# Reading an antibody interface on a thioredoxin-like ferredoxin

A proline sat on a strand of the target, the thioredoxin-like [2Fe-2S] ferredoxin from Eubacterium, in a site that also offered a hydrophobic patch and several acidic side chains. The binder was an antibody Fv, altered one substitution at a time. All structures here were modeled, and every effect on binding is a prediction drawn from them, not a measurement.

Target sequence: MDHLQIEVCVCSACILKGAMDIIDSIESLGEVQDITGLQCSIEIKPVSCLGLPGHGKNSPIVRIGDNIIECATMETVMAHIMALA

Starting Fv: VH: DVQLQESGPSLVKPSQTLSLTCSVTGDSISNGKWSWIRKFPGNRLEYMGFVRSERDTYYNPSLKSRISITRDTSKNQYYLDLNSVTTEDTATYYCANGRLKYWGQGTLVTVSA VL: DIVLTQSPATLSVTPGNSVSLSCRASQSIDVQLHWYQQKSHESPRLLIKYAHLSISGIPSRFSGSGSGTDFTLSINSVETEDFGMYFCQQSEERPYTFGGGTKLEIK

A model of the two together, with the target as the first chain:
């Protein structure tokens, strides 16, 4: 796998629940990727909506490949990145 | 902090090749995409292309047959070559990272006989 | 290519007042729209990414909104250092393109 795209919902509920911190952390990770030993490039894509119910309650919502991460934190997002890389 | 600095000639004659260097400090160019953008007289900006690796480059179709963007990771530099220039290539040339957040100061290149 | 149309071309404002700058895309670009400021003899400065996301170090009086085709940069209580050119740029599809700019000047 040469590229891993990470979609982060940037609706108001997701921003209030920390989506911006996740975006900033992933962007920073990409800038030092060669130091972390990841085998693929990471590309973050903020999106207006992931088409899922439960924004607010399940925010922030992140998609990595076919996986949907609800109540996402940087820790859960990173765990999924490492499992797929 | 990431810093980018353009260098190269300020005057190029028509039909010659315009060659510019971008020197990067504070980050390794082995990661991510590294871009060239130019600004024409009259405030029109044009995205020219990027290099990520020797096999992962992009060139604006308007420049495709004339442009080459390459890198030297050992020097932490990347380069713009624009062949067969005309006076219409007179512009301020900027290097920038792939997300266009960090920009060089810009260098004015005039194409004139 | 995706055409970004900025309006107005020039906007005259008295410091302290608020303004809105428009950017309209020729097709939907979701939130893949970014705003830049460029003052005379300076490089472009990223103000807002992905239509409304803030950038560290940018004053909070700058905010962005919109999705799809219609986007707005708002400057609440314009300050004298805000005068200059403002460009929108899209990253939805290649080639990435810029709008023609809005000049913000003192009234």
């Amino acid at each position: 796998m040469d590229h891993l795209q990470i979609e982060v919902c940037v609706c108001s509920a997701c921003i209030l629940k920390g989506a911006m911190d996740i975006i900033d952390s992933i962007e920073s990770l990409g800038e030092v990727q060669d130091i972390t030993g990841l085998q693929c490039s990471i590309e973050i894509k903020p999106v207006s909506c992931l088409g899922l119910p439960g924004h607010g309650k399940n925010s922030p919502i992140v998609r990595i490949g076919d996986n949907i991460i609800e109540c996402a934190t940087m820790e859960t997002v990173m765990a999924h990145i490492m499992a797929l890389a | 902090d990431v810093q980018l600095q353009e260098s190269g000639p300020s005057l190029v004659k028509p039909s010659q090749t315009l060659s510019l260097t971008c020197s990067v400090t504070g980050d390794s160019i082995s990661n991510g995409k590294w871009s060239w953008i130019r600004k024409f007289p009259g405030n029109r900006l044009e995205y020219m292309g990027f290099v990520r690796s020797e096999r992962d480059t992009y060139y604006n179709p308007s420049l495709k047959s004339r442009i080459s963007i390459t890198r030297d990771t050992s020097k932490n530099q990347y380069y713009l070559d624009l062949n067969s220039v005309t006076t219409e290539d007179t512009a301020t040339y900027y290097c920038a990272n792939g997300r266009l957040k960090y920009w060089g100061q810009g260098t004015l290149v005039t194409v004139s006989a | 290519d995706i055409v970004l149309t900025q309006s107005p071309a020039t906007l005259s404002v008295t410091p302290g007042n608020s303004v809105s700058l428009s950017c309209r895309a020729s097709q939907s670009i979701d939130v893949q729209l970014h705003w830049y400021q460029q003052k005379s003899h300076e490089s472009p400065r990223l103000l807002i990414k992905y239509a409304h996301l803030s950038i560290s170090g940018i004053p909070s009086r700058f905010s962005g909104s919109g999705s799809g085709t219609d986007f707005t940069l708002s400057i609440n209580s314009v300050e004298t250092e805000d005068f200059g050119m403002y460009f929108c740029q899209q990253s939805e599809e290649r080639p990435y393109t810029f709008g023609g700019g809005t000049k913000l000047e003192i009234k």

Residues are numbered sequentially along each chain, not by an antibody convention. Each candidate was compared with the parent sequence, meaning the best design up to that point.

## The CDR1 loops

The first candidate carried light-chain D30R, in CDR-L1, where Asp30 had hydrogen-bonded to both the backbone and the side chain of target Ser48. Binding was predicted to be far weaker than that of the parent sequence. The Fv could no longer be placed on the target with confidence. A short carboxylate can accept hydrogen bonds from a backbone amide and a hydroxyl together, and arginine, a long donor, probably could not take over that job.

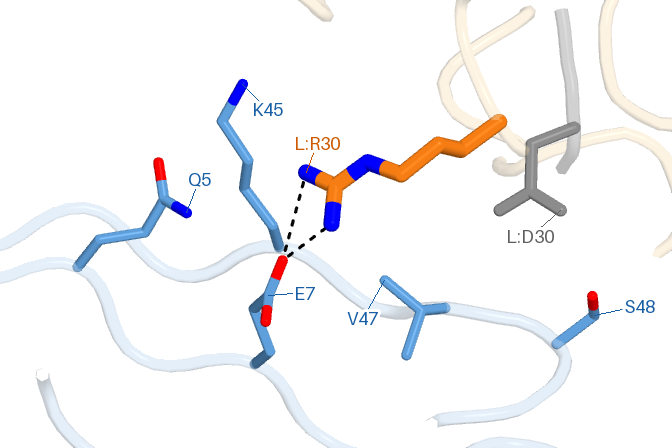
Light-chain D30R near target Lys45, Val47 and Ser48, with the old side chain in gray, the new one in orange and target residues in blue. The close-ups each come from a single predicted structure, whose polar contacts are dashed; the discussion ignores those that don't recur across predictions.

Heavy-chain S28N changed a CDR-H1 serine that had no stable contact with the target. Modeled binding remained comparable, and the substitution was not kept. The asparagine found no partner either. Elsewhere, the salt bridge from heavy-chain Arg99 to target Glu31 disappeared, suggesting that this pairing contributed little.

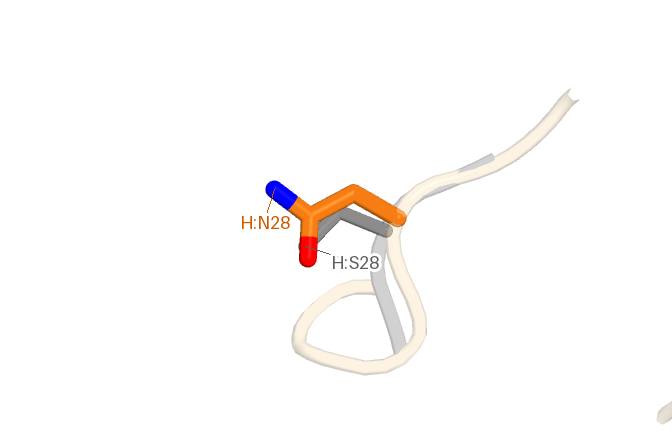
Heavy-chain S28N, with the old binder laid onto the new pose and no target residue near enough to draw.

Light-chain Q32F replaced a CDR-L1 glutamine that lay against target Lys45 and hydrogen-bonded to the backbone of target Pro46. The variant was expected to be much less able to bind, and no reliable pose emerged. Phenylalanine has no side-chain donor or acceptor, so the lost backbone bond was a plausible cause, although the bulk of the ring may also have mattered.

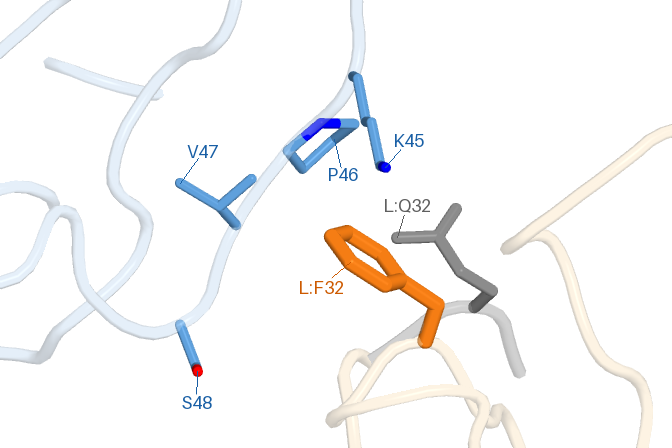
Light-chain Q32F beside target Lys45, Pro46, Val47 and Ser48.

## CDR-L2 and the hydrophobic patch

Light-chain H52Y altered a histidine that rested on target Val10 and hydrogen-bonded to its backbone. The predicted consequence was stronger binding, and this candidate became the parent sequence. Tyrosine made the same kinds of contact, so these alone did not explain the gain. Its larger ring may have covered the valine better, or its hydroxyl may have met the backbone at a better angle.

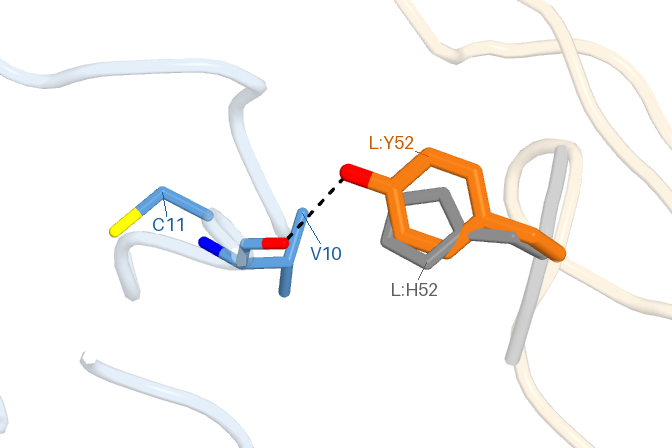
Light-chain H52Y beside target Val10 and Cys11.

Light-chain S54W replaced a serine that only grazed target Met20. Computed binding surpassed that of the parent sequence, and the substitution was carried forward. The tryptophan lay against both Ile15 and Met20 of the target. Its broad indole probably buried nonpolar surface that the small, polar serine had left exposed to water.

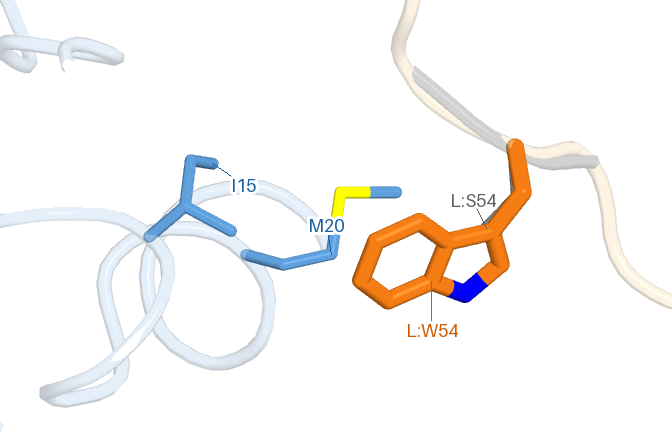
Light-chain S54W with target Ile15 and Met20.

## The heavy chain and the target's glutamates

Heavy-chain K33R exchanged one basic residue for another in CDR-H1, where the lysine formed a salt bridge with target Glu43. The complex was predicted to form about as readily as before, and lysine stayed. Arginine kept the bridge, but heavy-chain Arg52 lost its own bridge to target Glu43 and its hydrogen bond to target Ser41. The two arginines may have competed for one carboxylate, with no net benefit.

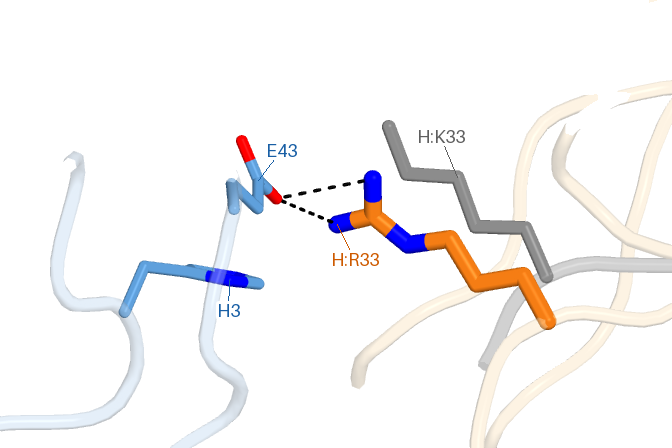
Heavy-chain K33R with target His3 and Glu43.

Heavy-chain R99N replaced a CDR-H3 arginine that leaned on target Glu27 and paired with target Glu31. Predicted binding was essentially unchanged, and the parent sequence stood. The shorter, neutral asparagine made no lasting contact with the target. Surface salt bridges often return little more than the cost of stripping water from their charges, which could explain why this one was dispensable.

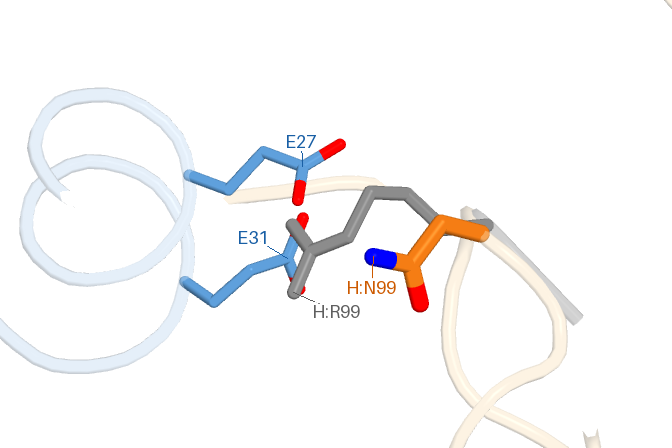
Heavy-chain R99N with target Glu27 and Glu31.

## Around target Pro46 and the acidic helical surface

Light-chain Y50W changed the CDR-L2 tyrosine that sat against target Pro46. Modeled binding deteriorated sharply, and the complex had no dependable arrangement. Aromatic faces generally pair well with proline rings, but the larger, differently shaped indole apparently could not reproduce the fit of tyrosine here.

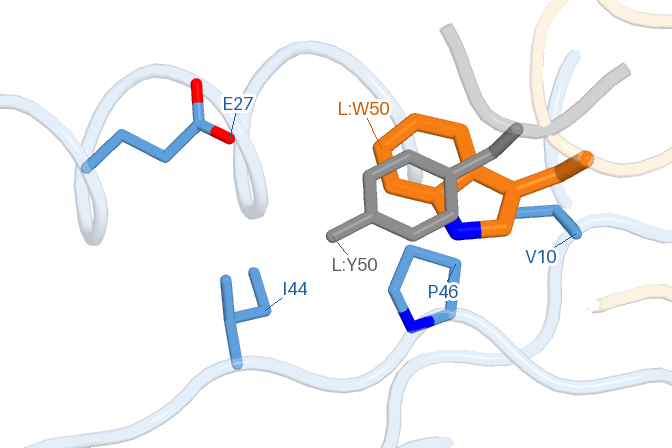
Light-chain Y50W among target Val10, Glu27, Ile44 and Pro46.

Light-chain K49R altered a framework lysine that formed salt bridges with target Asp24 and Glu27. The variant was expected to be about as able to bind as the parent sequence, and it was not adopted. Arginine kept both bridges, so either positive side chain seemed to serve. Other changes may have offset one another: heavy-chain Arg99 paired with target Glu27 and light-chain Leu53 reached target Pro46, while light-chain Trp54 lost touch with target Ile15.

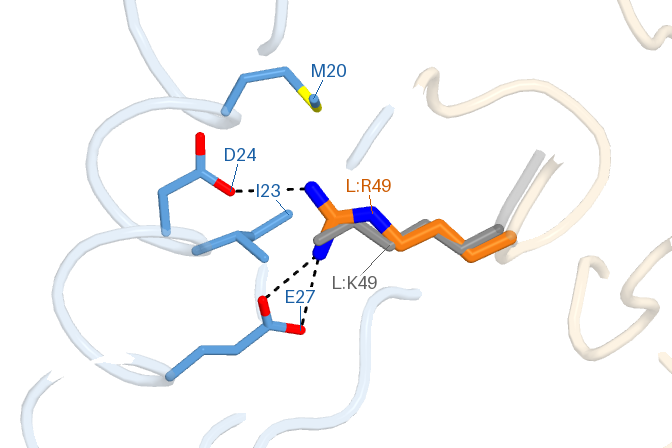
Light-chain K49R with target Met20, Ile23, Asp24 and Glu27.

Heavy-chain Y102D replaced a CDR-H3 tyrosine that just brushed target Glu31. The computed result was preserved binding, and tyrosine was retained. The aspartate made no steady target contact, while light-chain Leu53 picked up one with target Ile15. The new negative charge was presumably too far from the target's glutamates to carry much penalty.

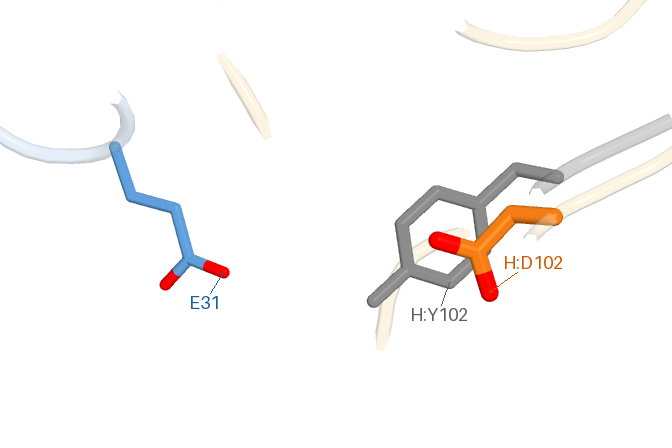
Heavy-chain Y102D near target Glu31.

Light-chain Y50F removed only the hydroxyl from the tyrosine lying on target Pro46. Predicted binding trailed far behind that of the parent sequence. The phenyl ring still met the proline, but the pose shifted and light-chain Trp54 came away from target Ile15 and Met20. New contacts from heavy-chain Arg99 to target Glu27 and from light-chain Leu53 to target Ile15 did not compensate. The hydroxyl may have helped to position the loop, although no hydrogen bond from it to the target had been identified.

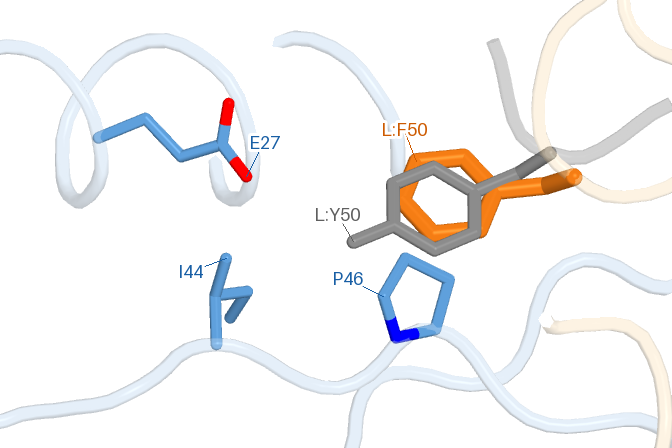
Light-chain Y50F with target Glu27, Ile44 and Pro46.

Heavy-chain D27Q changed a CDR-H1 aspartate that made only glancing contact with target Glu31. The complex was predicted to form more readily, and this candidate became the parent sequence. Glutamine settled against that glutamate. Heavy-chain Asn31 also came to rest on target Gln33 and hydrogen-bonded to its backbone, and heavy-chain Arg99 gained a salt bridge to target Glu27. Removing a negative charge probably let the loop approach this acidic surface, perhaps helped by glutamine's longer reach.

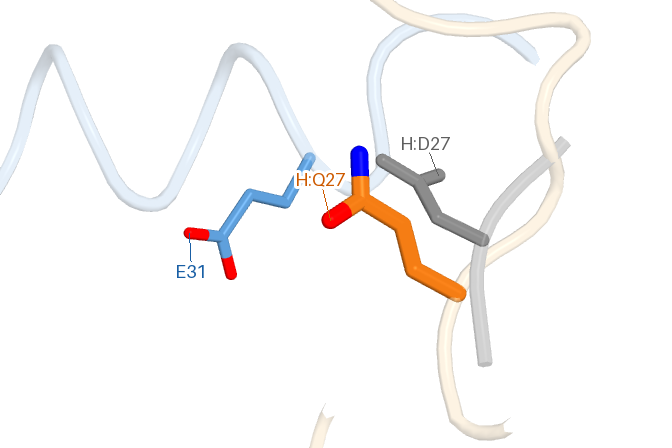
Heavy-chain D27Q beside target Glu31.

Light-chain Y50M put a flexible thioether side chain in place of the ring on target Pro46. Binding was computed to be greatly weakened relative to the parent sequence, with no trustworthy pose. Tryptophan, phenylalanine and methionine had all fared poorly, which suggested that the position needed both the shape and the hydroxyl of tyrosine, and that hydrophobicity was not enough.

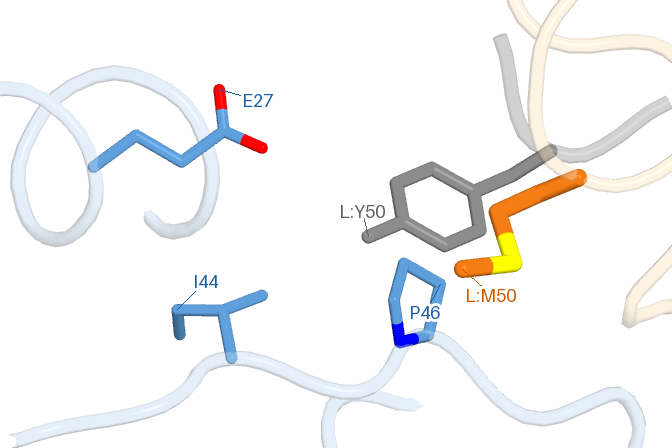
Light-chain Y50M with target Glu27, Ile44 and Pro46.

## The CDR2 loops

Heavy-chain T57I altered a CDR-H2 threonine with no persistent target contact. Predicted binding stayed at a similar level, and the parent sequence was kept. Isoleucine did not engage the target either, so its extra hydrophobic surface probably had nothing to cover.

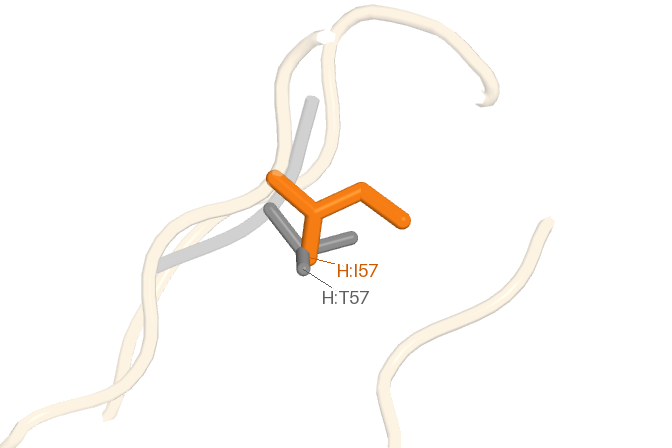
Heavy-chain T57I, with no target residue close enough to draw.

Light-chain L53P replaced a CDR-L2 leucine nestled against target Val10 and Met20. The variant was expected to be far less able to bind. Proline made no stable target contact, and neighboring light-chain Tyr52 lost both its packing and its backbone hydrogen bond at target Val10. Heavy-chain Asn31 also lost its hydrogen bond to target Gln33. Proline restricts the backbone and lacks an amide hydrogen, so it likely distorted the loop as well as removing the leucine's nonpolar contacts.

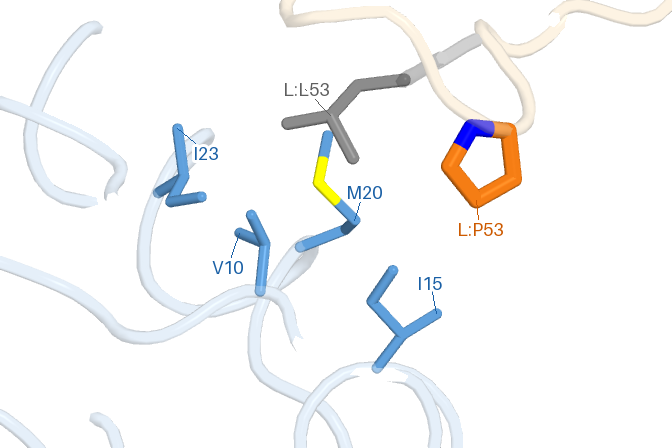
Light-chain L53P with target Val10, Ile15, Met20 and Ile23.

Heavy-chain S53N changed a CDR-H2 serine that did not consistently touch the target. The predicted effect was strengthened binding, and the substitution was kept. Asparagine made no steady contact itself, but adjacent heavy-chain Arg52 left target Glu43, formed a salt bridge with target Asp2 and hydrogen-bonded to the backbone of target Gln39. Heavy-chain Asp56 also ended up near target Asp2, a potentially repulsive pairing. The benefit was probably indirect, through a change in how the loop presented its arginine.

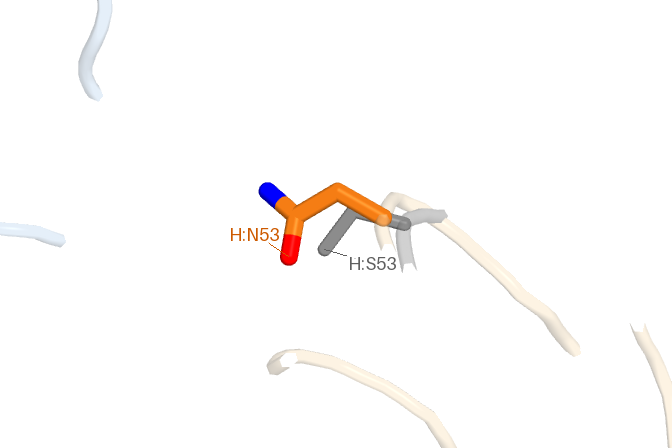
Heavy-chain S53N, with no target residue within drawing range.

## The assembled interface

The best design combined light-chain H52Y and S54W with heavy-chain D27Q and S53N. It was predicted to bind far better than the starting Fv, and its interface was modeled with confidence.

Final Fv: VH: DVQLQESGPSLVKPSQTLSLTCSVTGQSISNGKWSWIRKFPGNRLEYMGFVRNERDTYYNPSLKSRISITRDTSKNQYYLDLNSVTTEDTATYYCANGRLKYWGQGTLVTVSA VL: DIVLTQSPATLSVTPGNSVSLSCRASQSIDVQLHWYQQKSHESPRLLIKYAYLWISGIPSRFSGSGSGTDFTLSINSVETEDFGMYFCQQSEERPYTFGGGTKLEIK

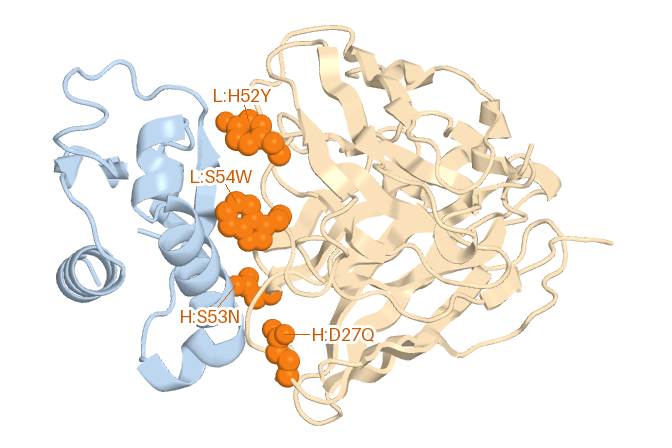
The whole final complex, with the target in pale blue, the binder in pale orange and the side chains that differ from the start as orange spheres.

## What this target asked of a binder

The predictions placed the most sensitive positions on the light chain. In CDR-L2 they favored Tyr50 against target Pro46, followed by Tyr52, Leu53 and Trp54 spread over the target's hydrophobic Val10, Ile15 and Met20. In CDR-L1 they favored polar side chains able to hydrogen-bond to the target backbone, with Asp30 at target Ser48 and Gln32 at target Pro46.

The charged contacts appeared more forgiving. Lysine and arginine served about equally at light-chain position 49 and heavy-chain position 33, and heavy-chain Arg99 could give way to asparagine in the design where that was tried. The heavy chain was predicted to do better with neutral Gln27 facing target Glu31, and with Asn53 beside the arginine that reached target Asp2.

The predictions argued against replacing light-chain Tyr50, even with phenylalanine, against proline at light-chain position 53, and against trading the CDR-L1 hydrogen bonds for bulkier side chains. They also disfavored aspartate at heavy-chain position 27, where the target already presented a negative charge.